# A nanobody against the autoproteolytic subunit of DNA polymerase V

The nanobody covered a patch of strands and loops, with a short stretch of helix, on the autoproteolytic subunit of bacterial translesion error-prone DNA polymerase V. All structures and binding outcomes described here were computed, not measured.

Target sequence: MVTKVDAVYFPDCSTACARPLFMVPVAAGFPSPAEDYLEGKLDLNKYLIKHPAATFFVRVTGDSMIAAGIHPGDILIVDRSIEPADKKVVIAVIEGELTVKRIRRLKGKILLMPENENYKPLQINAEMNFEIWGVVTNVIHPL

Starting nanobody sequence: QVQLQESGGGLVQAGGSLRLSCAASGNDVSRYTNGWYRQAPGKEREFVAAIDSNGGTLYADSVKGRFTISRDNAKNTVYLQMNSLKPEDTAVYYCASGNGVYWGQGTQVTVSS

Computed backbone of the complex, before any changes:
């Protein structure tokens, strides 16, 4: 099944939630104890959401984007203020349906690429109802 | 074939105002998301404002409260009213249709101090 948007969520940035961030030391041999890895604190909302008013979360279904690391049930972070430049992963609106594709801009053509060899690219033409809803910046994939 | 033509750019002193226009042909501005981006020398093109088919609007934080996007469906034209202009607003302003599917050629806005 083509990767499609299943649900849309709005970010709630009202509560700061900084947590410890670890870094691997450059020491020879094995990693040091956990205390040596602490660099500081990271608040994921601040790290991941650059434009809060333009940012949405979407849950997706389908498997046409698995080579990009996007699997059924994943949450995508989508920023509607980012330019959908060549090679970006986008939420495309095609005939009113929201799908996930990689956009390619080649010699005046627009191609919407799946990230799964079992699916075929779609070339956009002037007769299609097509627009970009937003640019996908991150995937939240539960293990 | 969708074509977008920007106009209304120019030189203005800080604190002044300009209204940019984007006349569209080949599509109906009321049916798609339309917006404005800008590019200052040596910087990447950045989002400024957008208006969707339902009239919902979105603004970059740097322009919120100073810029207003609107459209006139009868003229098939999108506007950007820019008030309280600052030197950092100096850029080439681009109209975009379909949220970046089609682009205009750009119009220069220069804000002197």
């Amino acid at each position: 099944m083509v990767t499609k948007v299943d649900a849309v969520y709005f970010p709630d940035c009202s509560t700061a939630c900084a947590r410890p961030l670890f870094m691997v030391p450059v020491a020879a041999g094995f990693p040091s104890p956990a205390e040596d890895y602490l660099e500081g604190k990271l608040d994921l909302n601040k790290y991941l959401i650059k434009h809060p008013a333009a940012t949405f979360f979407v849950r997706v279904t389908g498997d046409s984007m698995i080579a990009a690391g996007i699997h059924p049930g994943d949450i995508l972070i989508v920023d509607r203020s980012i330019e959908p430049a060549d090679k970006k992963v986008v939420i495309a609106v095609i005939e009113g349906e929201l799908t996930v594709k990689r956009i390619r801009r080649l010699k005046g053509k627009i191609l919407l690429m799946p990230e799964n060899e079992n699916y075929k690219p779609l070339q956009i033409n002037a007769e299609m109802n097509f627009e970009i809803w937003g640019v996908v910046t991150n995937v939240i994939h539960p293990l | 074939q969708v074509q977008l033509q920007e106009s209304g750019g120019g030189l203005v002193q800080a604190g002044g105002s300009l209204r940019l226009s984007c006349a569209a042909s080949g599509n109906d501005v009321s049916r798609y998301t339309n917006g404005w981006y800008r590019q200052a020398p040596g910087k990447e093109r950045e989002f400024v404002a957008a208006i969707d088919s339902n009239g919902g609007t979105l603004y970059a934080d740097s322009v919120k409260g100073r810029f207003t996007i609107s459209r006139d469906n009868a003229k098939n034209t999108v506007y950007l009213q820019m008030n309280s202009l600052k030197p950092e607003d100096t850029a080439v302003y681009y109209c975009a249709s379909g949220n970046g599917v089609y682009w205009g050629q750009g119009t220069q806005v220069t804000v002197s101090s």

Residues are numbered sequentially along each chain, not by an antibody scheme. In the starting model, the binder's CDR1 and CDR3 loops met target residues N129 to W133, and CDR3 also reached the target's R105. CDR2 rested on the target's A53 and A54, and the framework covered its S81 and E83. Each variant was built from and compared with the best design so far, called the reference.

## 1. Y32D

In CDR1, Y32 hydrogen-bonded to the target's N129 and lay against its E131. The predicted consequence of Y32D was weaker binding. The variant could not be placed reliably on the target. Aspartate probably gave up the ring's packing while bringing a negative charge close to E131.

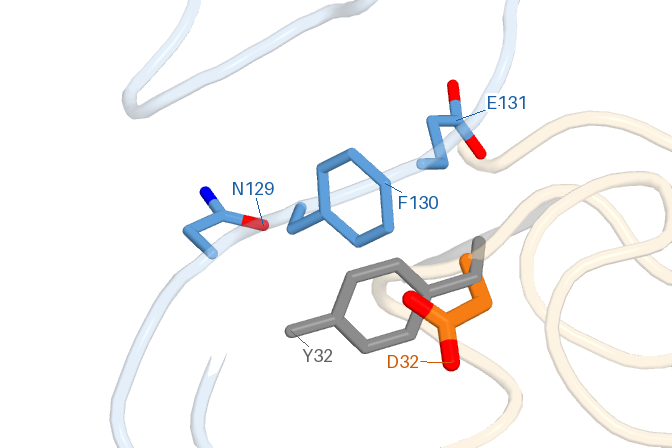
Y32D near target residues N129, F130 and E131, with the old side chain in gray, the new one in orange and the target's residues in blue. Here and below, any dashes link polar atoms that lie close in one sampled model; the text goes by what most predictions agree on, which may be fewer bonds.

## 2. G98D

G98, in CDR3, formed a backbone-to-backbone hydrogen bond with the target's I132. For G98D, the prediction was greatly reduced binding. No dependable arrangement of the complex emerged, though repulsion from the target's nearby E131 is a plausible cause. The starting design remained the reference.

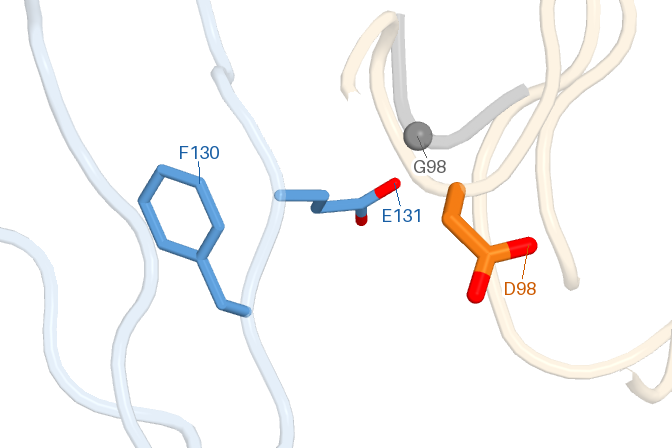
G98D laid onto the earlier design's pose, beside target residues F130 and E131.

## 3. D52E

D52, in CDR2, had no consistent contact with the target. The D52E substitution enhanced predicted affinity. E52 formed a salt bridge with the target's R80, suggesting that one extra methylene let the same charge reach a partner too distant for aspartate. This variant became the reference.

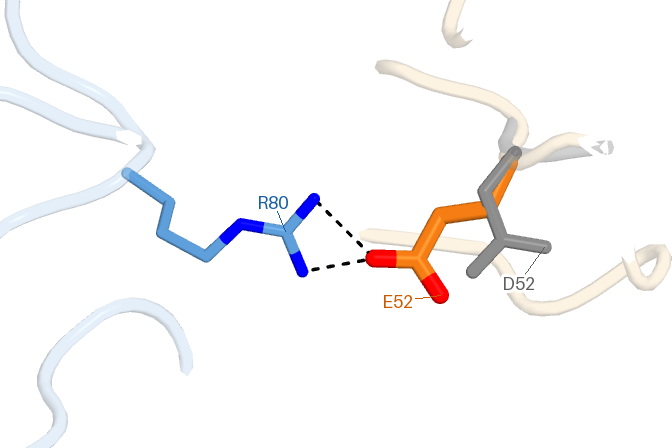
D52E with the target's R80.

## 4. G98R

Having no side chain, the binder's G98 still offered only its backbone bond to the target's I132. The sequence containing G98R was predicted to bind far more tightly.

R98 kept that bond, rested against the target's E131 and hydrogen-bonded to the target backbone at A126, M128 and F130. Elsewhere in the binder, Y102 gained packing against A126, while a T33 hydrogen bond and a V101 contact, both with E131, disappeared. Arginine probably suited the site because its long side chain can deliver hydrogen-bond donors to backbone carbonyls, with a positive charge that complements E131. G98R joined D52E in the reference.

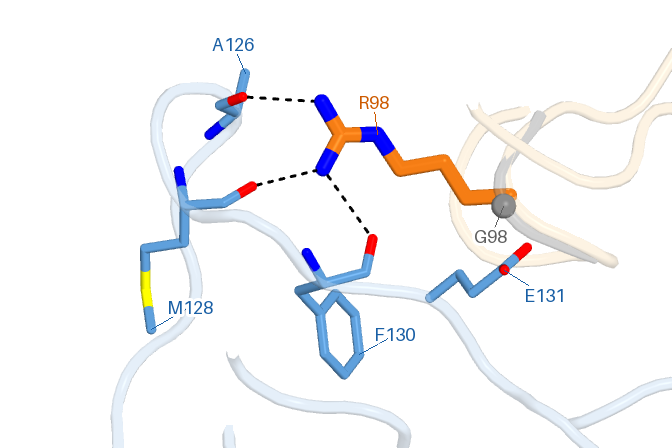
G98R with target residues A126, M128, F130 and E131.

## 5. G100Q

The backbone of G100, in CDR3, hydrogen-bonded to the target's R105. With G100Q, the modelled interface was about as good as that of the reference.

Q100 retained the bond, added others to the backbone of the target's S81 and I82, and leaned on its E83 and P84. The binder's T33 regained its bond to target E131 and N99 reached the backbone of target R80, but L58 left the target's A53 and A54. Gains and losses may have cancelled, and the mutation was not kept.

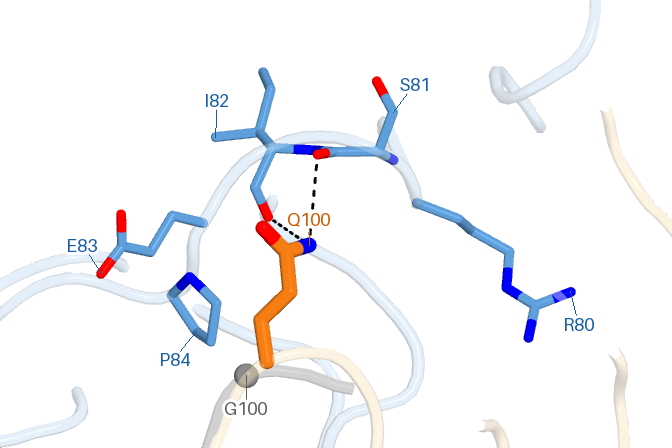
G100Q with target residues R80 to P84.

## 6. Y102R

Y102, in CDR3, sat against the target's A126 and hydrogen-bonded to its backbone. With Y102R, computed binding worsened sharply. R102 bonded instead to the backbone of the target's G108. The binder's V101 gained contact with target I110, but R98 lost its own bond to A126. The change seems to have loosened the hold on the A126 loop.

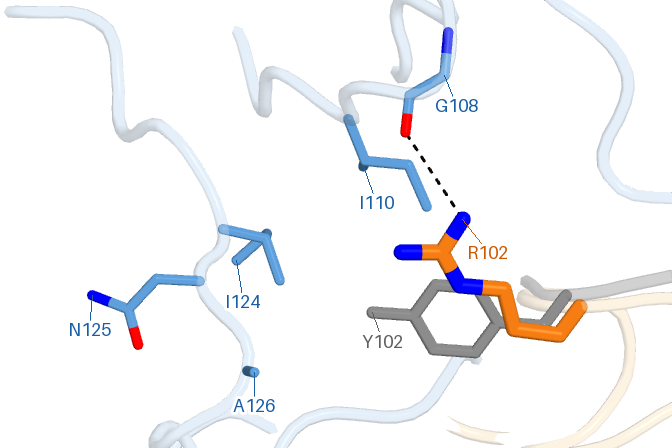
Y102R with target residues G108, I110 and I124 to A126.

## 7. V101Y

V101, in CDR3, nestled against the target's F130 and I132, and its backbone bonded to the target's R105. The prediction for V101Y was reduced binding. Y101 kept the backbone bond and touched the target's I110, I124 and F130, but no longer I132, and the binder's Y102 stopped packing against target A126. The ring was probably too bulky to sit where valine had.

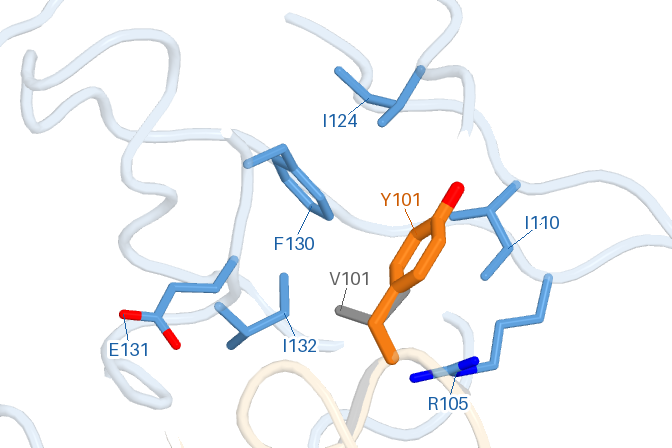
V101Y with target residues R105, I110, I124 and F130 to I132.

## 8. Y32I

In the reference, the binder's Y32 still bonded to the target's N129 and covered its E131. The Y32I substitution greatly reduced predicted affinity. I32 only grazed E131, and new contacts elsewhere did not compensate: binder T33 with target E131, R98 with target F130, and Y102 with target I110. Isoleucine has neither a hydroxyl nor a flat ring, so hydrophobicity alone appeared insufficient here.

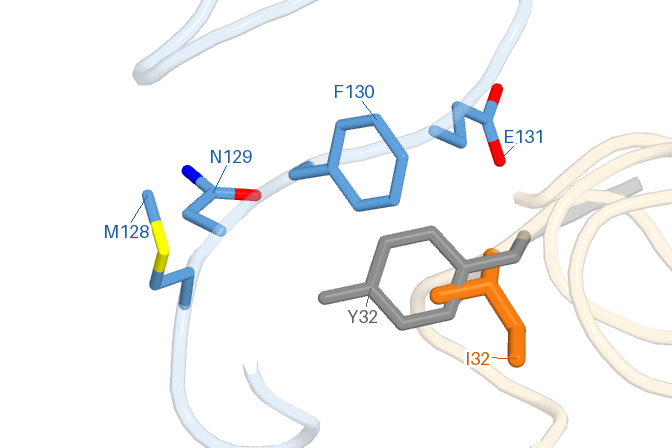
Y32I with target residues M128 to E131.

## 9. Y102V

Y102V put a small branched side chain in place of the tyrosine that held the target's A126. This sequence was predicted to bind much more loosely. V102 made no lasting contact, the binder's R98 lost its bond to A126, and its L58 slipped off target A53. Valine was probably too short to reach the loop, and its side chain cannot hydrogen-bond.

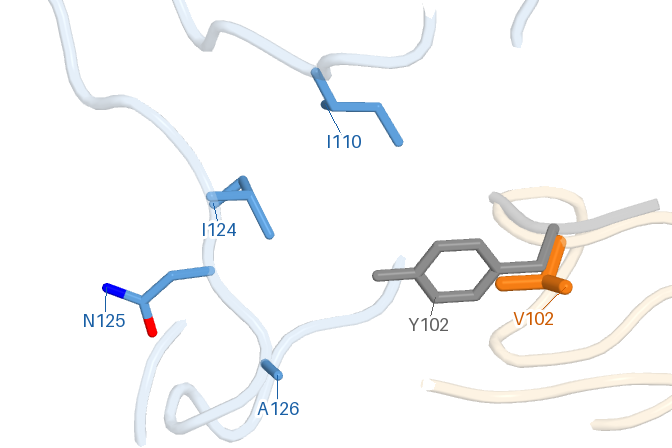
Y102V with target residues I110 and I124 to A126.

## 10. R98D

R98D reversed the charge of the binder residue that lay on the target's E131 and bonded to its backbone at A126, M128, F130 and I132. The predicted interface was far worse than that of the reference, and the binder's position was uncertain. As with G98D, a short acidic side chain seemed ill suited to a site of backbone carbonyls and a glutamate.

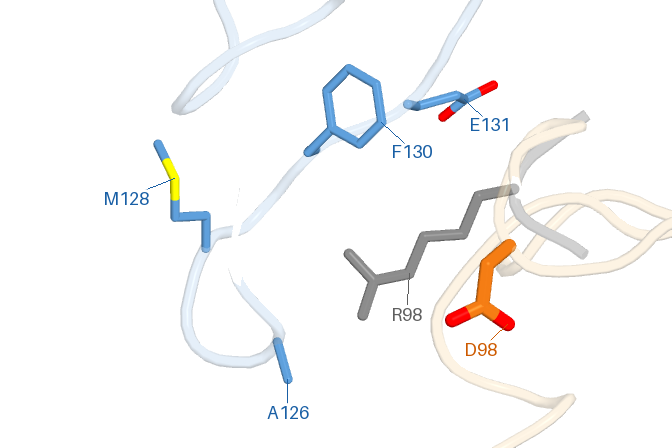
R98D with target residues A126, M128, F130 and E131.

## 11. Y102Q

Y102Q exchanged the binder's ring at target A126 for a flexible amide. Modelled binding worsened greatly. Q102 found no stable partner, although the binder's Y32, T33 and V101 gained contacts with the target's N129, E131 and I110, respectively. Hydrogen-bonding ability was apparently of little use without tyrosine's shape to position it.

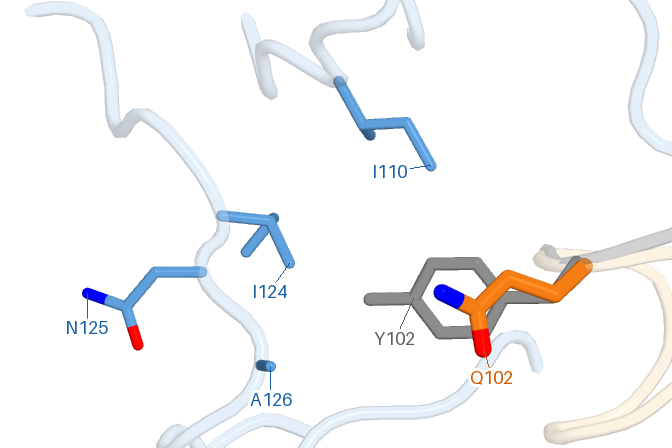
Y102Q with target residues I110 and I124 to A126.

## 12. R98W

R98W replaced the arginine that spanned the target's A126, M128 and F130 backbone with a large aromatic residue. The prediction was a steep drop in binding, with no trustworthy placement of the binder. Size alone therefore seems not to explain arginine's benefit, since tryptophan is large but lacks the charge, flexibility and array of donors.

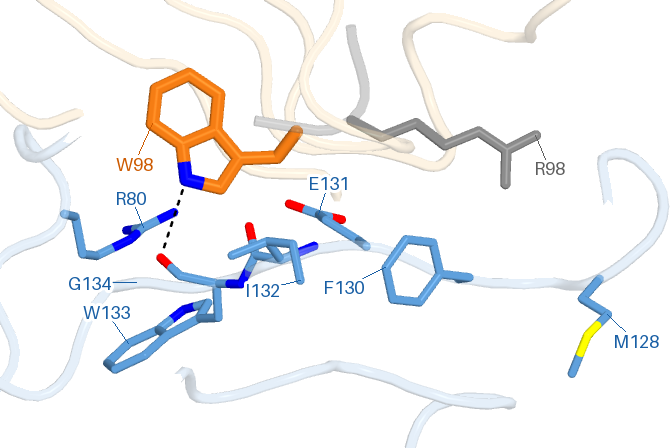
R98W with target residues R80, M128 and F130 to G134.

## 13. Y102N

Y102N put a short amide where the binder's tyrosine had packed against and bonded to target A126. The substitution reduced predicted affinity. N102 did not engage the target consistently, and the binder's V101 lost contact with target I132. Losing tyrosine's hold on A126 is the likely cause, but the contacts do not explain why asparagine cost less than glutamine.

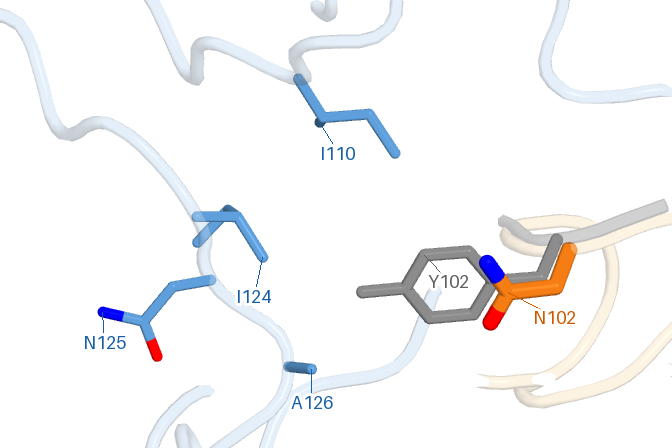
Y102N with target residues I110 and I124 to A126.

## 14. V101R

V101R introduced a long, charged side chain where the binder's valine met the target's F130 and I132. This sequence was expected to bind far more loosely. Its position on the target was unresolved, so the reason is conjecture: arginine probably shared tyrosine's excess size and added a charge among hydrophobic neighbors.

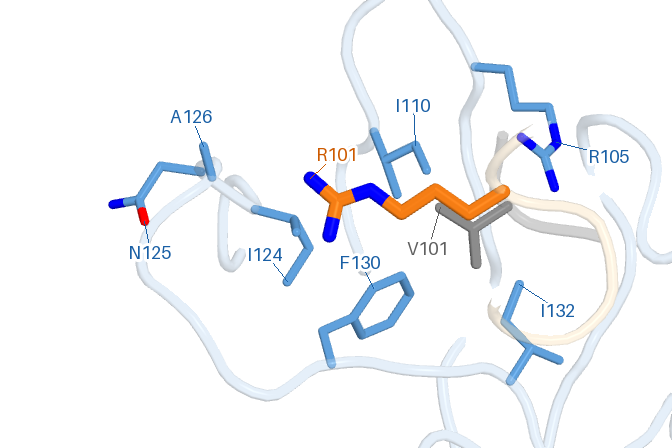
V101R with target residues R105, I110, I124 to A126, F130 and I132.

## 15. Y102H

Y102H offered a smaller polar ring in place of the tyrosine on the target's A126. The computed interface was worse than that of the reference. H102 had no persistent contact, though the binder's V101 picked up target I110. Aromatic character was apparently not enough without tyrosine's reach.

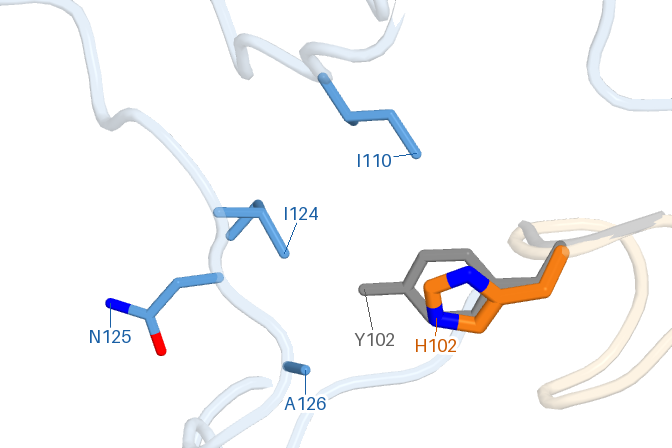
Y102H with target residues I110 and I124 to A126.

## 16. Y32A

Y32A trimmed the CDR1 side chain that met the target's N129 and E131 to a methyl group. Predicted binding worsened. A32 made no bond to N129 and scarcely reached E131, which probably outweighed the binder's T33 regaining its bond to E131. Why alanine did less harm than isoleucine is unclear from the contacts.

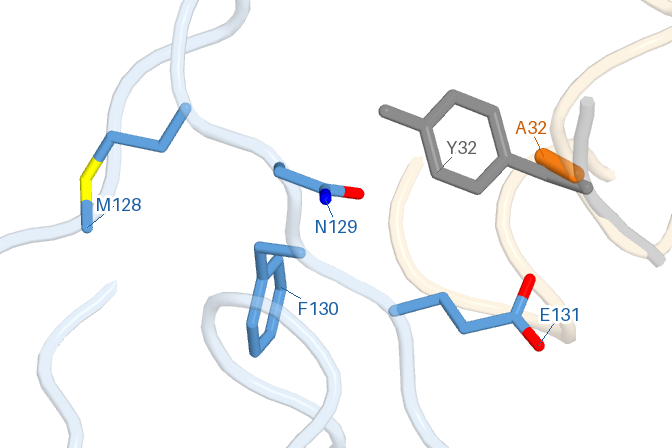
Y32A with target residues M128 to E131.

## The resulting design and what the target wants

The best design carried D52E+G98R. It was predicted to bind far better than the start, and its interface was modelled with confidence.

Final sequence: QVQLQESGGGLVQAGGSLRLSCAASGNDVSRYTNGWYRQAPGKEREFVAAIESNGGTLYADSVKGRFTISRDNAKNTVYLQMNSLKPEDTAVYYCASRNGVYWGQGTQVTVSS

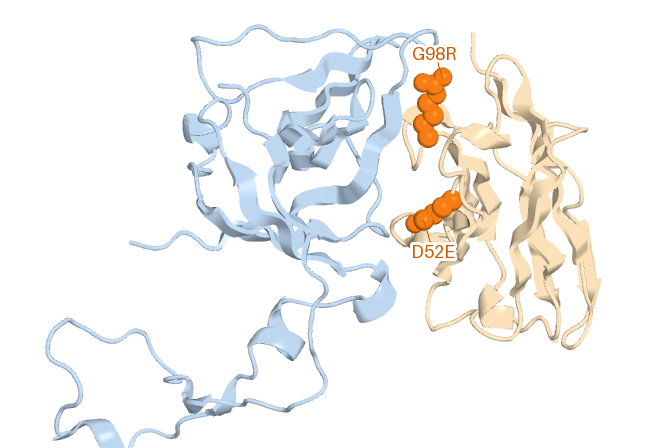
The whole final complex, with the target in pale blue, the binder in pale orange and the side chains of D52E+G98R as orange spheres.

The predictions favor a binder that grips the target's loop and strand from A126 to W133, largely through the target's backbone. Arginine at binder position 98 gave the largest gain, whereas aspartate and tryptophan fared badly there. Glutamate was preferred to aspartate at position 52, probably because it could reach the target's R80.

They also favor tyrosine at binder positions 32 and 102, where it both packed and hydrogen-bonded and every replacement tried was worse. Position 101 appears to need a compact hydrophobic side chain such as valine against the target's F130 and I132, while position 100 accepted glutamine without benefit. The binder's T33, Y37, R45, F47, L58, N99 and W103 also made contacts, but their preferences were not tested.

The changes to avoid, on these predictions, are acidic side chains beside the target's E131, bulk or positive charge at binder position 101, and new contacts that come at the expense of the hold on the target's A126 loop.